The target was a DUF985 domain-containing protein.

Target sequence: MSSSIRSNKPDNPSPSMRSAQEVIKQLNLAPHPEKGWYIQTFEDPAKTNNRSASTAIYYLLEKGEVSHWHRVLDATEIWHHYMGAPLQLSLSFNDGKPVRDQILGPNIFSNQAPQVIIEKGEWQRAKSMGQWTLVGCTVAPGFTFARFEMAPEGWEPRGSNPSGGV

Starting binder sequence: MPIEEVSSPEEVVEMVVEALRESYGVNLSPEEAEEILSDFFSDEKLERAEYLIKKEGKSFKLIVQRDKKGKFIVGLVQELQ

A model of the two together, with the target as the first chain:
């Protein structure tokens, strides 16, 4: 095997050159019931009242997939950017104040944050800004479905300004 | 988007009943939830099903999935009236 060859293509392309399906296969992600792809990576064995102290997942959204408005009622969630395009995270307390948009991404020099903290009861909506985004989602105390709310399709928080805000 | 995996039909029923009560203010009995989900629980070949729940003037889409290990994964979305 020649040791002097300079290749025009890397033998193992960077994550930005990978398709969503290659990432899904590599991490063994499963379809999320709502949108996107997930795998649970952690459930803390430390429990109080049969509730884990913290949980974590990998979560992947492709272009055109929207994690529609939802909230975790009684726990803090943190989104962590891992790979792919930046992700627009929209936040609101449904209290009449404007929606707050944040860019979850690796470029700390260009108004992106690699971590975004979602407060208890804060509504959130997420959309990849490219072909796909891979994130981690951590919840403490651990996520339980019974303390989770998904808004109806087409719902917007009070104070968002769609076509009707004259 | 958070996820919770559970091992038994009873746990799925408990999750749905509690979520409707705590997150949406809707009272669905465990017996009603079990009846809605009975076809999914009895047919182990079903990997995913969607059910419409209408209760107390509200409508919900209930999504239930099996993973590769036979665990259950649940989604619940209120629909506009």
């Amino acid at each position: 095997m020649s040791s002097s060859i300079r290749s025009n293509k890397p033998d193992n392309p960077s994550p930005s050159m990978r398709s969503a399906q290659e990432v899904i296969k590599q991490l063994n992600l499963a379809p999320h019931p709502e949108k996107g792809w997930y795998i649970q990576t952690f459930e803390d064995p430390a429990k109080t009242n049969n509730r884990s102290a913290s949980t974590a997942i990998y979560y992947l959204l492709e272009k055109g997939e929207v994690s529609h408005w939802h909230r975790v009622l009684d726990a803090t969630e943190i989104w962590h950017h891992y790979m792919g395009a930046p992700l627009q995270l929209s936040l609101s307390f449904n209290d009449g104040k404007p929606v707050r948009d944040q860019i979850l991404g690796p470029n700390i020099f260009s108004n992106q944050a690699p971590q975004v903290i979602i407060e208890k009861g804060e509504w959130q909506r997420a959309k990849s800004m490219g072909q796909w985004t891979l994130v981690g989602c951590t919840v403490a105390p651990g996520f339980t479905f019974a303390r989770f709310e998904m808004a109806p399709e087409g719902w917007e928080p009070r104070g968002s300004n769609p076509s009707g805000g004259v | 988007m958070p996820i919770e995996e559970v091992s038994s039909p009873e746990e799925v029923v408990e999750m749905v009943v509690e979520a409707l009560r705590e997150s949406y203010g809707v009272n669905l009995s465990p017996e009603e939830a079990e009846e809605i989900l009975s076809d999914f629980f009895s047919d182990e070949k079903l990997e995913r099903a969607e059910y419409l729940i209408k209760k107390e003037g509200k409508s919900f889409k209930l999504i239930v999935q099996r993973d590769k290990k036979g665990k259950f994964i649940v989604g619940l979305v209120q629909e506009l009236q």

Every structure and every verdict on binding here came from computation, with no experimental measurement behind it.

## Step 1: E4K and Q65N

The first step paired E4K, in the binder's N-terminal loop, with Q65N, in strand 2, and predicted affinity was lower. E4 had rested against target F143 and F145 and hydrogen-bonded to the F145 backbone, while Q65 had bonded to the backbone of target P31 and touched P33. The variant could not be placed reliably, so the cause remained unclear, and the starting design stayed.

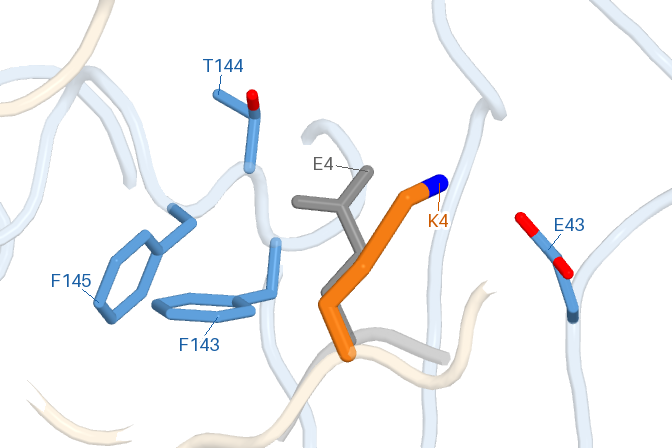
E4K near target F143, T144 and F145, with the old side chain gray, the new one orange and target residues blue. Each close-up shows one of several predicted models, with close polar atoms joined by dashes; only those that persist from model to model count as bonds in the text.

## Step 2: E5K and R48G

E5K in the same loop, together with R48G in strand 1, was predicted to impair binding severely. E5 had hydrogen-bonded to target Y38, and R48 to the backbone of target P33. No dependable pose emerged. The charge reversal, a strand loosened by glycine, or both could have been responsible.

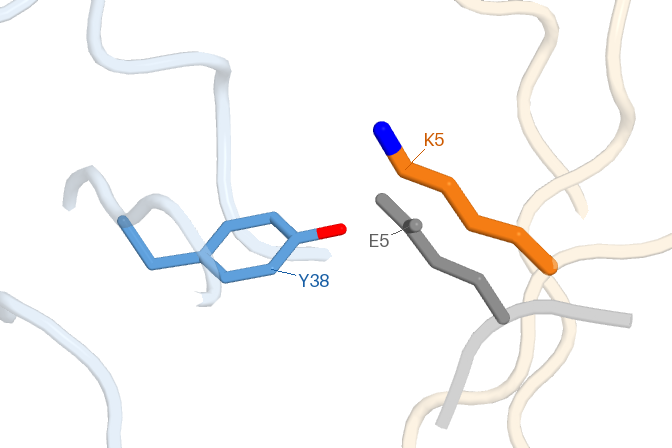
E5K beside target Y38.

## Step 3: E5M and S23R

With E5M in the loop and S23R in helix 1, predicted binding was essentially unchanged. Methionine traded the hydrogen bond to target Y38 for nonpolar contact. S23 had bonded to the backbone of target A146 and F148; arginine bonded to that of F145 and F148 and lay against both residues. Binder Y24, meanwhile, lost its hold on target E149 and M150, so gains and losses may have cancelled. Neither mutation was kept.

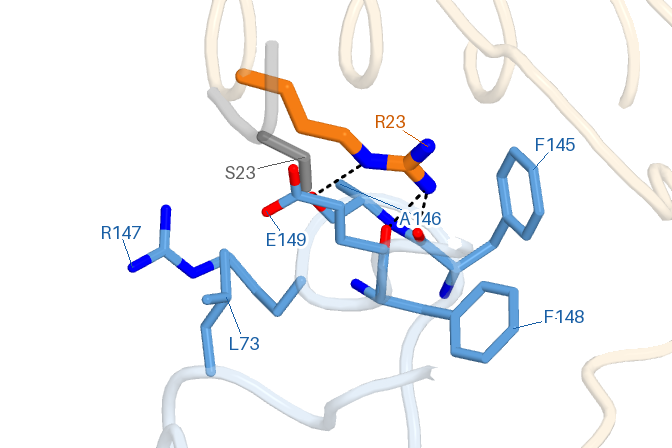
S23R among target L73 and residues F145 through E149.

## Step 4: E18R

E18R reversed a charge in helix 1 and left predicted affinity about where it was. Both side chains touched target A146, whose methyl group has no charge to complement, which may explain the indifference. The design retained E18.

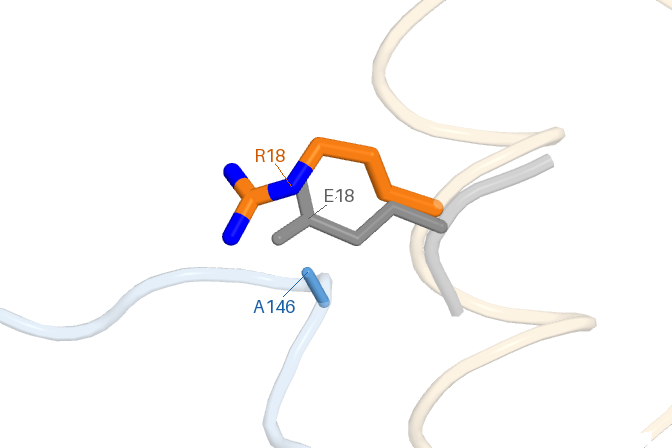
E18R next to target A146.

## Step 5: M1L

At the binder's very tip, M1L was about equal by the score and was not adopted. Leucine preserved the backbone hydrogen bond to target H32 and the contacts with H32, E34, Y59, H70, F148 and M150, giving up only S67. This largely aromatic pocket apparently accepted either hydrophobic side chain.

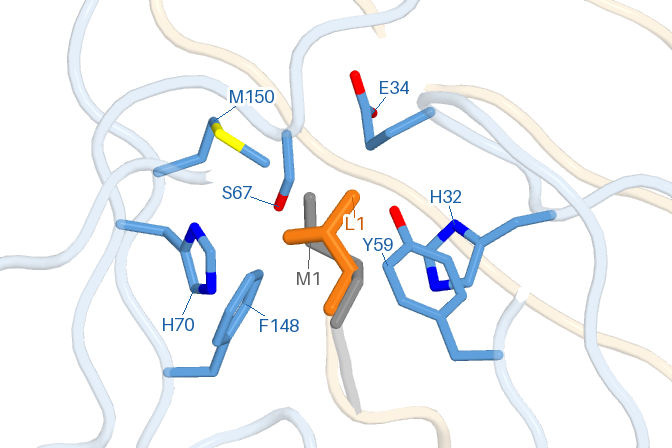
M1L among target H32, Y59, H70, F148 and M150.

## Step 6: E22D and I63V

Shortening two side chains, through E22D in helix 1 and I63V in strand 2, made little difference to predicted binding. Aspartate maintained the salt bridge to target R147, and valine still reached target P33, although binder E18 slipped off target A146. Chemical character seemed to matter more than length. The pair was set aside.

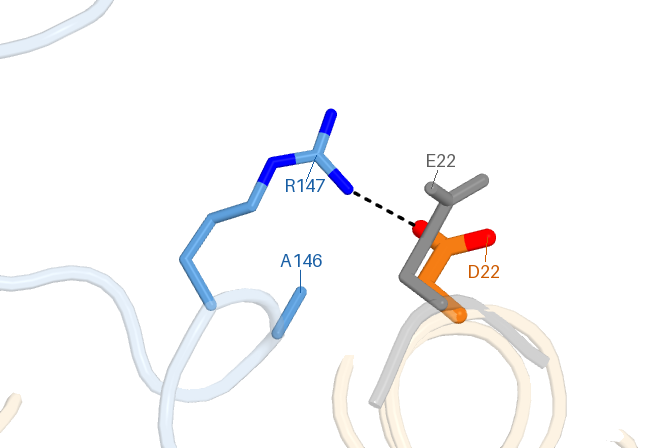
E22D with target A146 and R147.

## Step 7: E22K

E22K, alone at that same helix position, gave a far poorer predicted binder. Glutamate had formed the salt bridge with target R147, whereas the lysine variant found no trustworthy placement. Since aspartate had been tolerated, the likely explanation was charge: an attraction to arginine had become a repulsion.

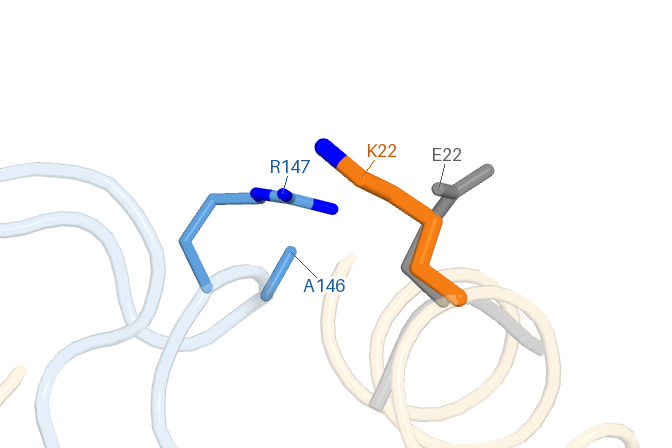
E22K near target A146 and R147, with the variant laid onto the earlier design's pose.

## Step 8: P2G

P2G, in the N-terminal loop, was predicted to improve binding greatly, and it became the best design so far. Glycine surrendered proline's contacts with target F143 and F148 but kept the backbone hydrogen bond to H32.

The interesting change was next door. Binder M1 left target E34 and S67, reached I57 and C137, and switched its backbone hydrogen bond from H32 to E77. Removing the rigid proline ring probably let the tip settle more deeply against the target's strands.

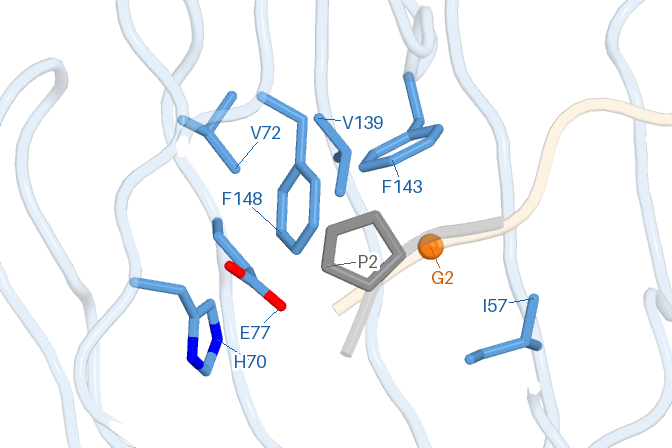
P2G with target I57, H70, E77, F143 and F148.

## Step 9: I3F and E4A

On that new background, the loop mutations I3F and E4A sharply reduced predicted binding. Like isoleucine, phenylalanine touched target H32, P33 and Y38, but it exchanged Q40 for I57. E4 had contacted target T144 and bonded to the F145 backbone; alanine merely leaned on F145. Binder M1 also lost its new bond to target E77. This step alone could not apportion the blame.

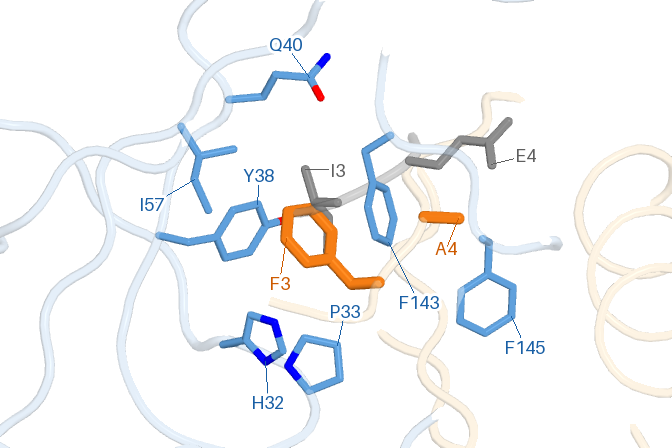
I3F and E4A among target H32, P33, Y38, Q40, I57 and F145.

## Step 10: I3F

I3F by itself was also far inferior by the score to the best design so far. The ring stayed with target H32 and P33 but met F145 and F148 in place of Y38 and Q40. Binder M1 lost target I57 and C137, and binder G2 lost its bond to H32. Phenylalanine was thus enough to do the damage, plausibly because its bulk displaced the tip.

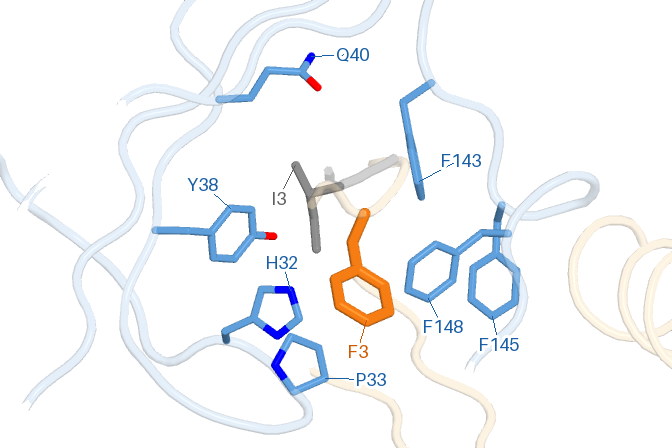
I3F among target H32, P33, Y38, Q40, F145 and F148.

## Step 11: A19V

Predicted affinity hardly moved with A19V in helix 1. Valine added target A146 to alanine's contact with F145, while binder L76 lost touch with F145. It looked like an even trade, and alanine stayed.

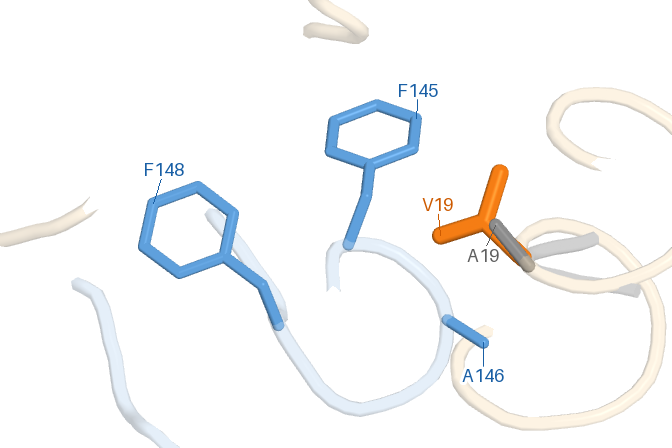
A19V beside target F145, A146 and F148.

## Step 12: E18R and Y24I

Combining E18R and Y24I, both in helix 1, produced a poorer predicted binder. Position 18 still touched target A146. Tyrosine had lain against target E149 and bonded to the M150 backbone, but isoleucine made no lasting contact. Binder M1 and I3 also lost target I57 and Q40, respectively. Suspicion fell on Y24I because E18R had been neutral, although that was before P2G.

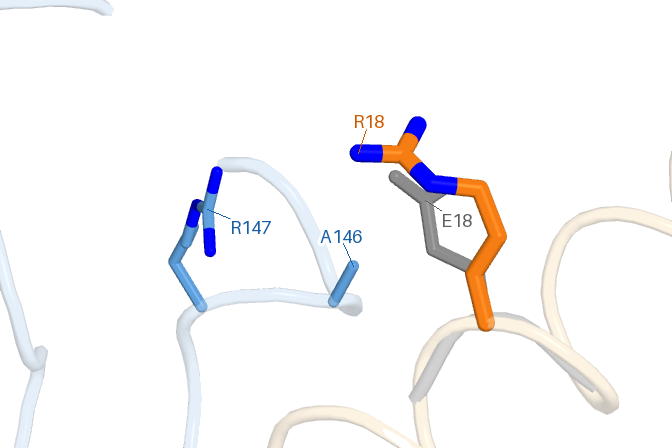
E18R near target A146 and R147.

## Step 13: E4H and A19W

E4H in the loop and A19W in helix 1 left predicted affinity much lower. Histidine touched target F145 without glutamate's hydrogen bond to its backbone. Tryptophan went beyond alanine's simple F145 contact, touching and hydrogen-bonding to both F145 and F148 of the target. However, binder G2, I3 and V74 lost their respective links to target H32, Q40 and F145. The new helix contacts may have come at the loop's expense, though neither mutation was tested alone.

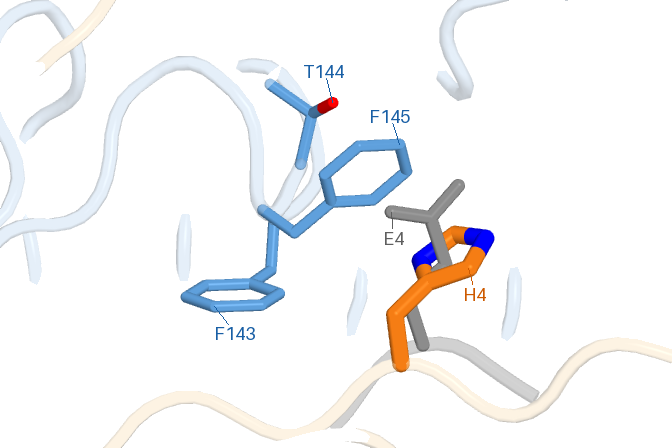
E4H alongside target F143, T144 and F145.

## Step 14: S23W and Q65F

Two aromatic mutations, S23W in helix 1 and Q65F in strand 2, were predicted to impair binding heavily. Tryptophan kept serine's bond to target F148, dropped the one to A146, and spread over F145, F148 and E149. Phenylalanine stayed on target P33 but could not replace glutamine's bond to P31. Again the tip suffered, perhaps decisively: binder M1 lost target I57 and F148, and binder G2 its bond to H32.

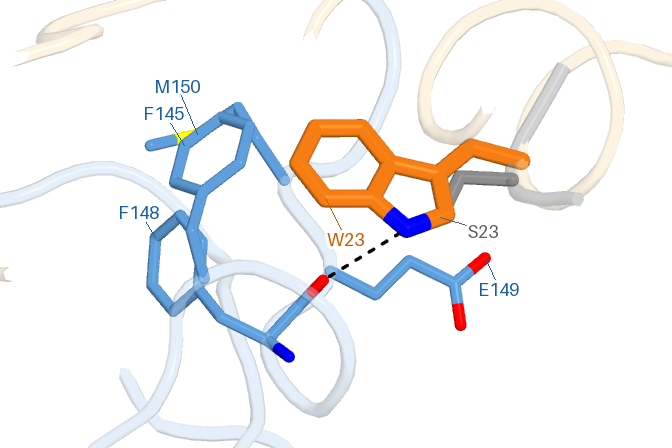
S23W near target F145, F148, E149 and M150, with the old binder laid onto the new pose.

## Step 15: S23V and V77T

S23V in helix 1 with V77T in strand 3 was superior by the score, and both joined P2G in the best design so far. V23 gave up serine's bonds to the target backbone and rested against E149. T77 settled against target M150, where valine had only grazed E34 and A151.

Some contacts disappeared, including the bond from binder Y24 to target M150. A closer fit along E149 and M150 may have outweighed those losses, but the contacts did not establish that or single out either mutation.

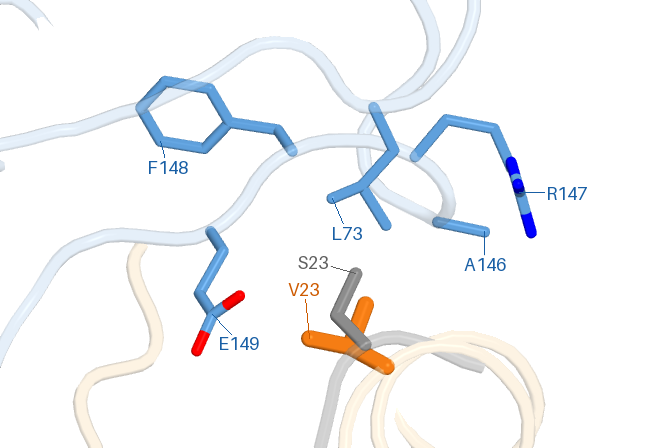
S23V with target L73 and residues A146 through E149.

## Step 16: I73V and V74A

Predicted affinity was higher with I73V and V74A in strand 3, and both were carried forward. Position 73 kept target P33 and released Y38, while position 74 still touched target F145. Binder E4 gained contact with target F145 and binder A19 with A146, although binder E5 lost its bond to Y38. Together, the smaller side chains may have let the neighbouring loop and helix sit closer to the target.

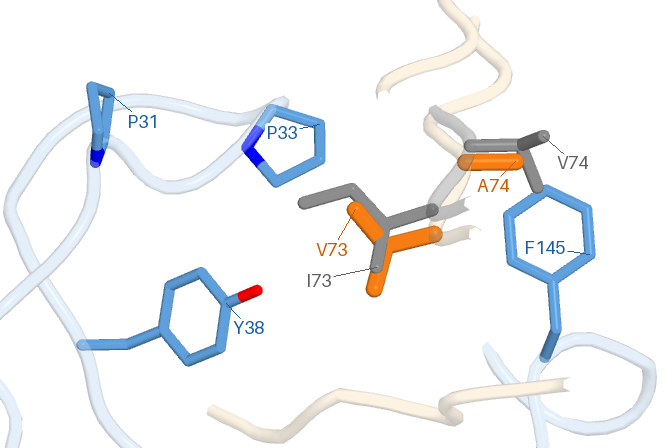
I73V and V74A facing target P31, P33, Y38 and F145.

## Step 17: M15I and Q78L

After M15I in helix 1 and Q78L in strand 3, predicted binding was much the same. Isoleucine took over methionine's contact with target F145. Leucine engaged target P152, which glutamine had only brushed, while binder A19 lost target A146. With no evident net benefit, the pair was dropped.

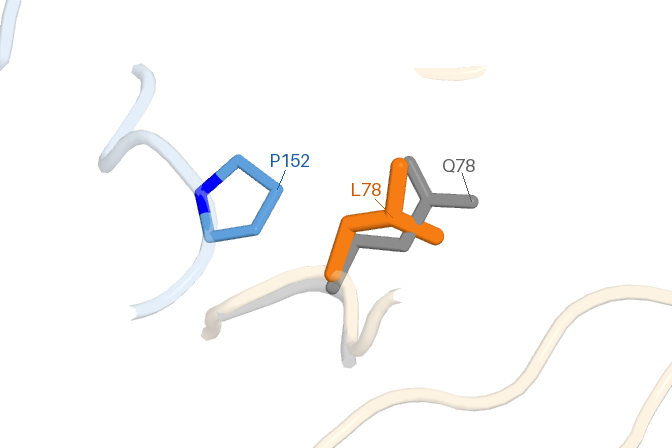
Q78L beside target P152.

## Step 18: G75M and L76Y

G75M and L76Y, both in strand 3, greatly reduced predicted binding and were discarded. Glycine had scarcely met the target, whereas methionine pressed against its P33 and F148. Tyrosine kept leucine's contact with target F145, but the backbone hydrogen bond from position 76 to target E34 vanished. The added bulk may have wedged the strand out of position, with each mutation's share unknown.

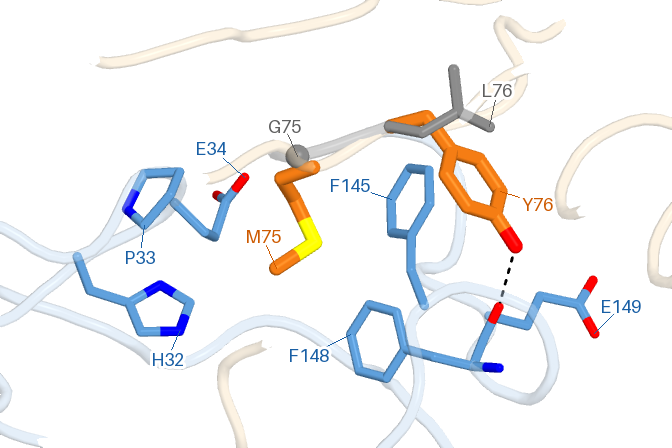
G75M and L76Y among target P33, E34, F145 and F148.

## The resulting design

The best design overall came from step 16 and carried P2G, S23V, I73V, V74A and V77T. Its predicted affinity was far higher than that of the starting design, and its interface was modelled with confidence.

Final binder sequence: MGIEEVSSPEEVVEMVVEALREVYGVNLSPEEAEEILSDFFSDEKLERAEYLIKKEGKSFKLIVQRDKKGKFVAGLTQELQ

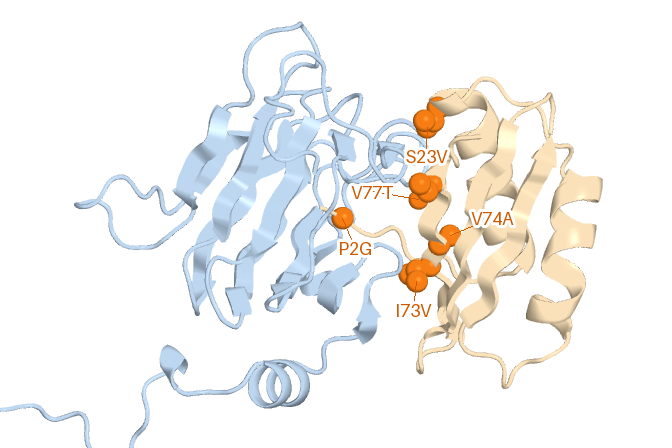
The whole final complex, with the target pale blue, the binder pale orange and side chains that differ from the start as orange spheres.

So what did this target want? Above all, the predictions favored a well-seated N-terminal loop. That meant a hydrophobic residue at binder position 1 for the pocket around target H32, I57, Y59, H70 and F148, glycine at 2, and isoleucine rather than phenylalanine at 3. Glutamate at 4, bonded to the target F145 backbone, looked worth keeping, though it was never changed alone.

Along helix 1, they favored an acid at binder position 22 opposite target R147, nonpolar residues at 15 and 19 against target F145, and probably tyrosine at 24. Valine at 23 and threonine at 77 were favored as a pair, beside target E149 and M150. On the binder's strands, compact residues at 73 and 74 suited target P33 and F145, while binder Q65 and L76 supplied hydrogen bonds to target P31 and E34.

The clearest things to avoid were lysine at binder position 22 and phenylalanine at 3. Paired mutations also cast doubt on tryptophan at 19 or 23, extra bulk at 75 and 76, and E5K with R48G. Larger side chains often added contacts, yet predicted binding improved only in steps that made side chains smaller or kept them compact.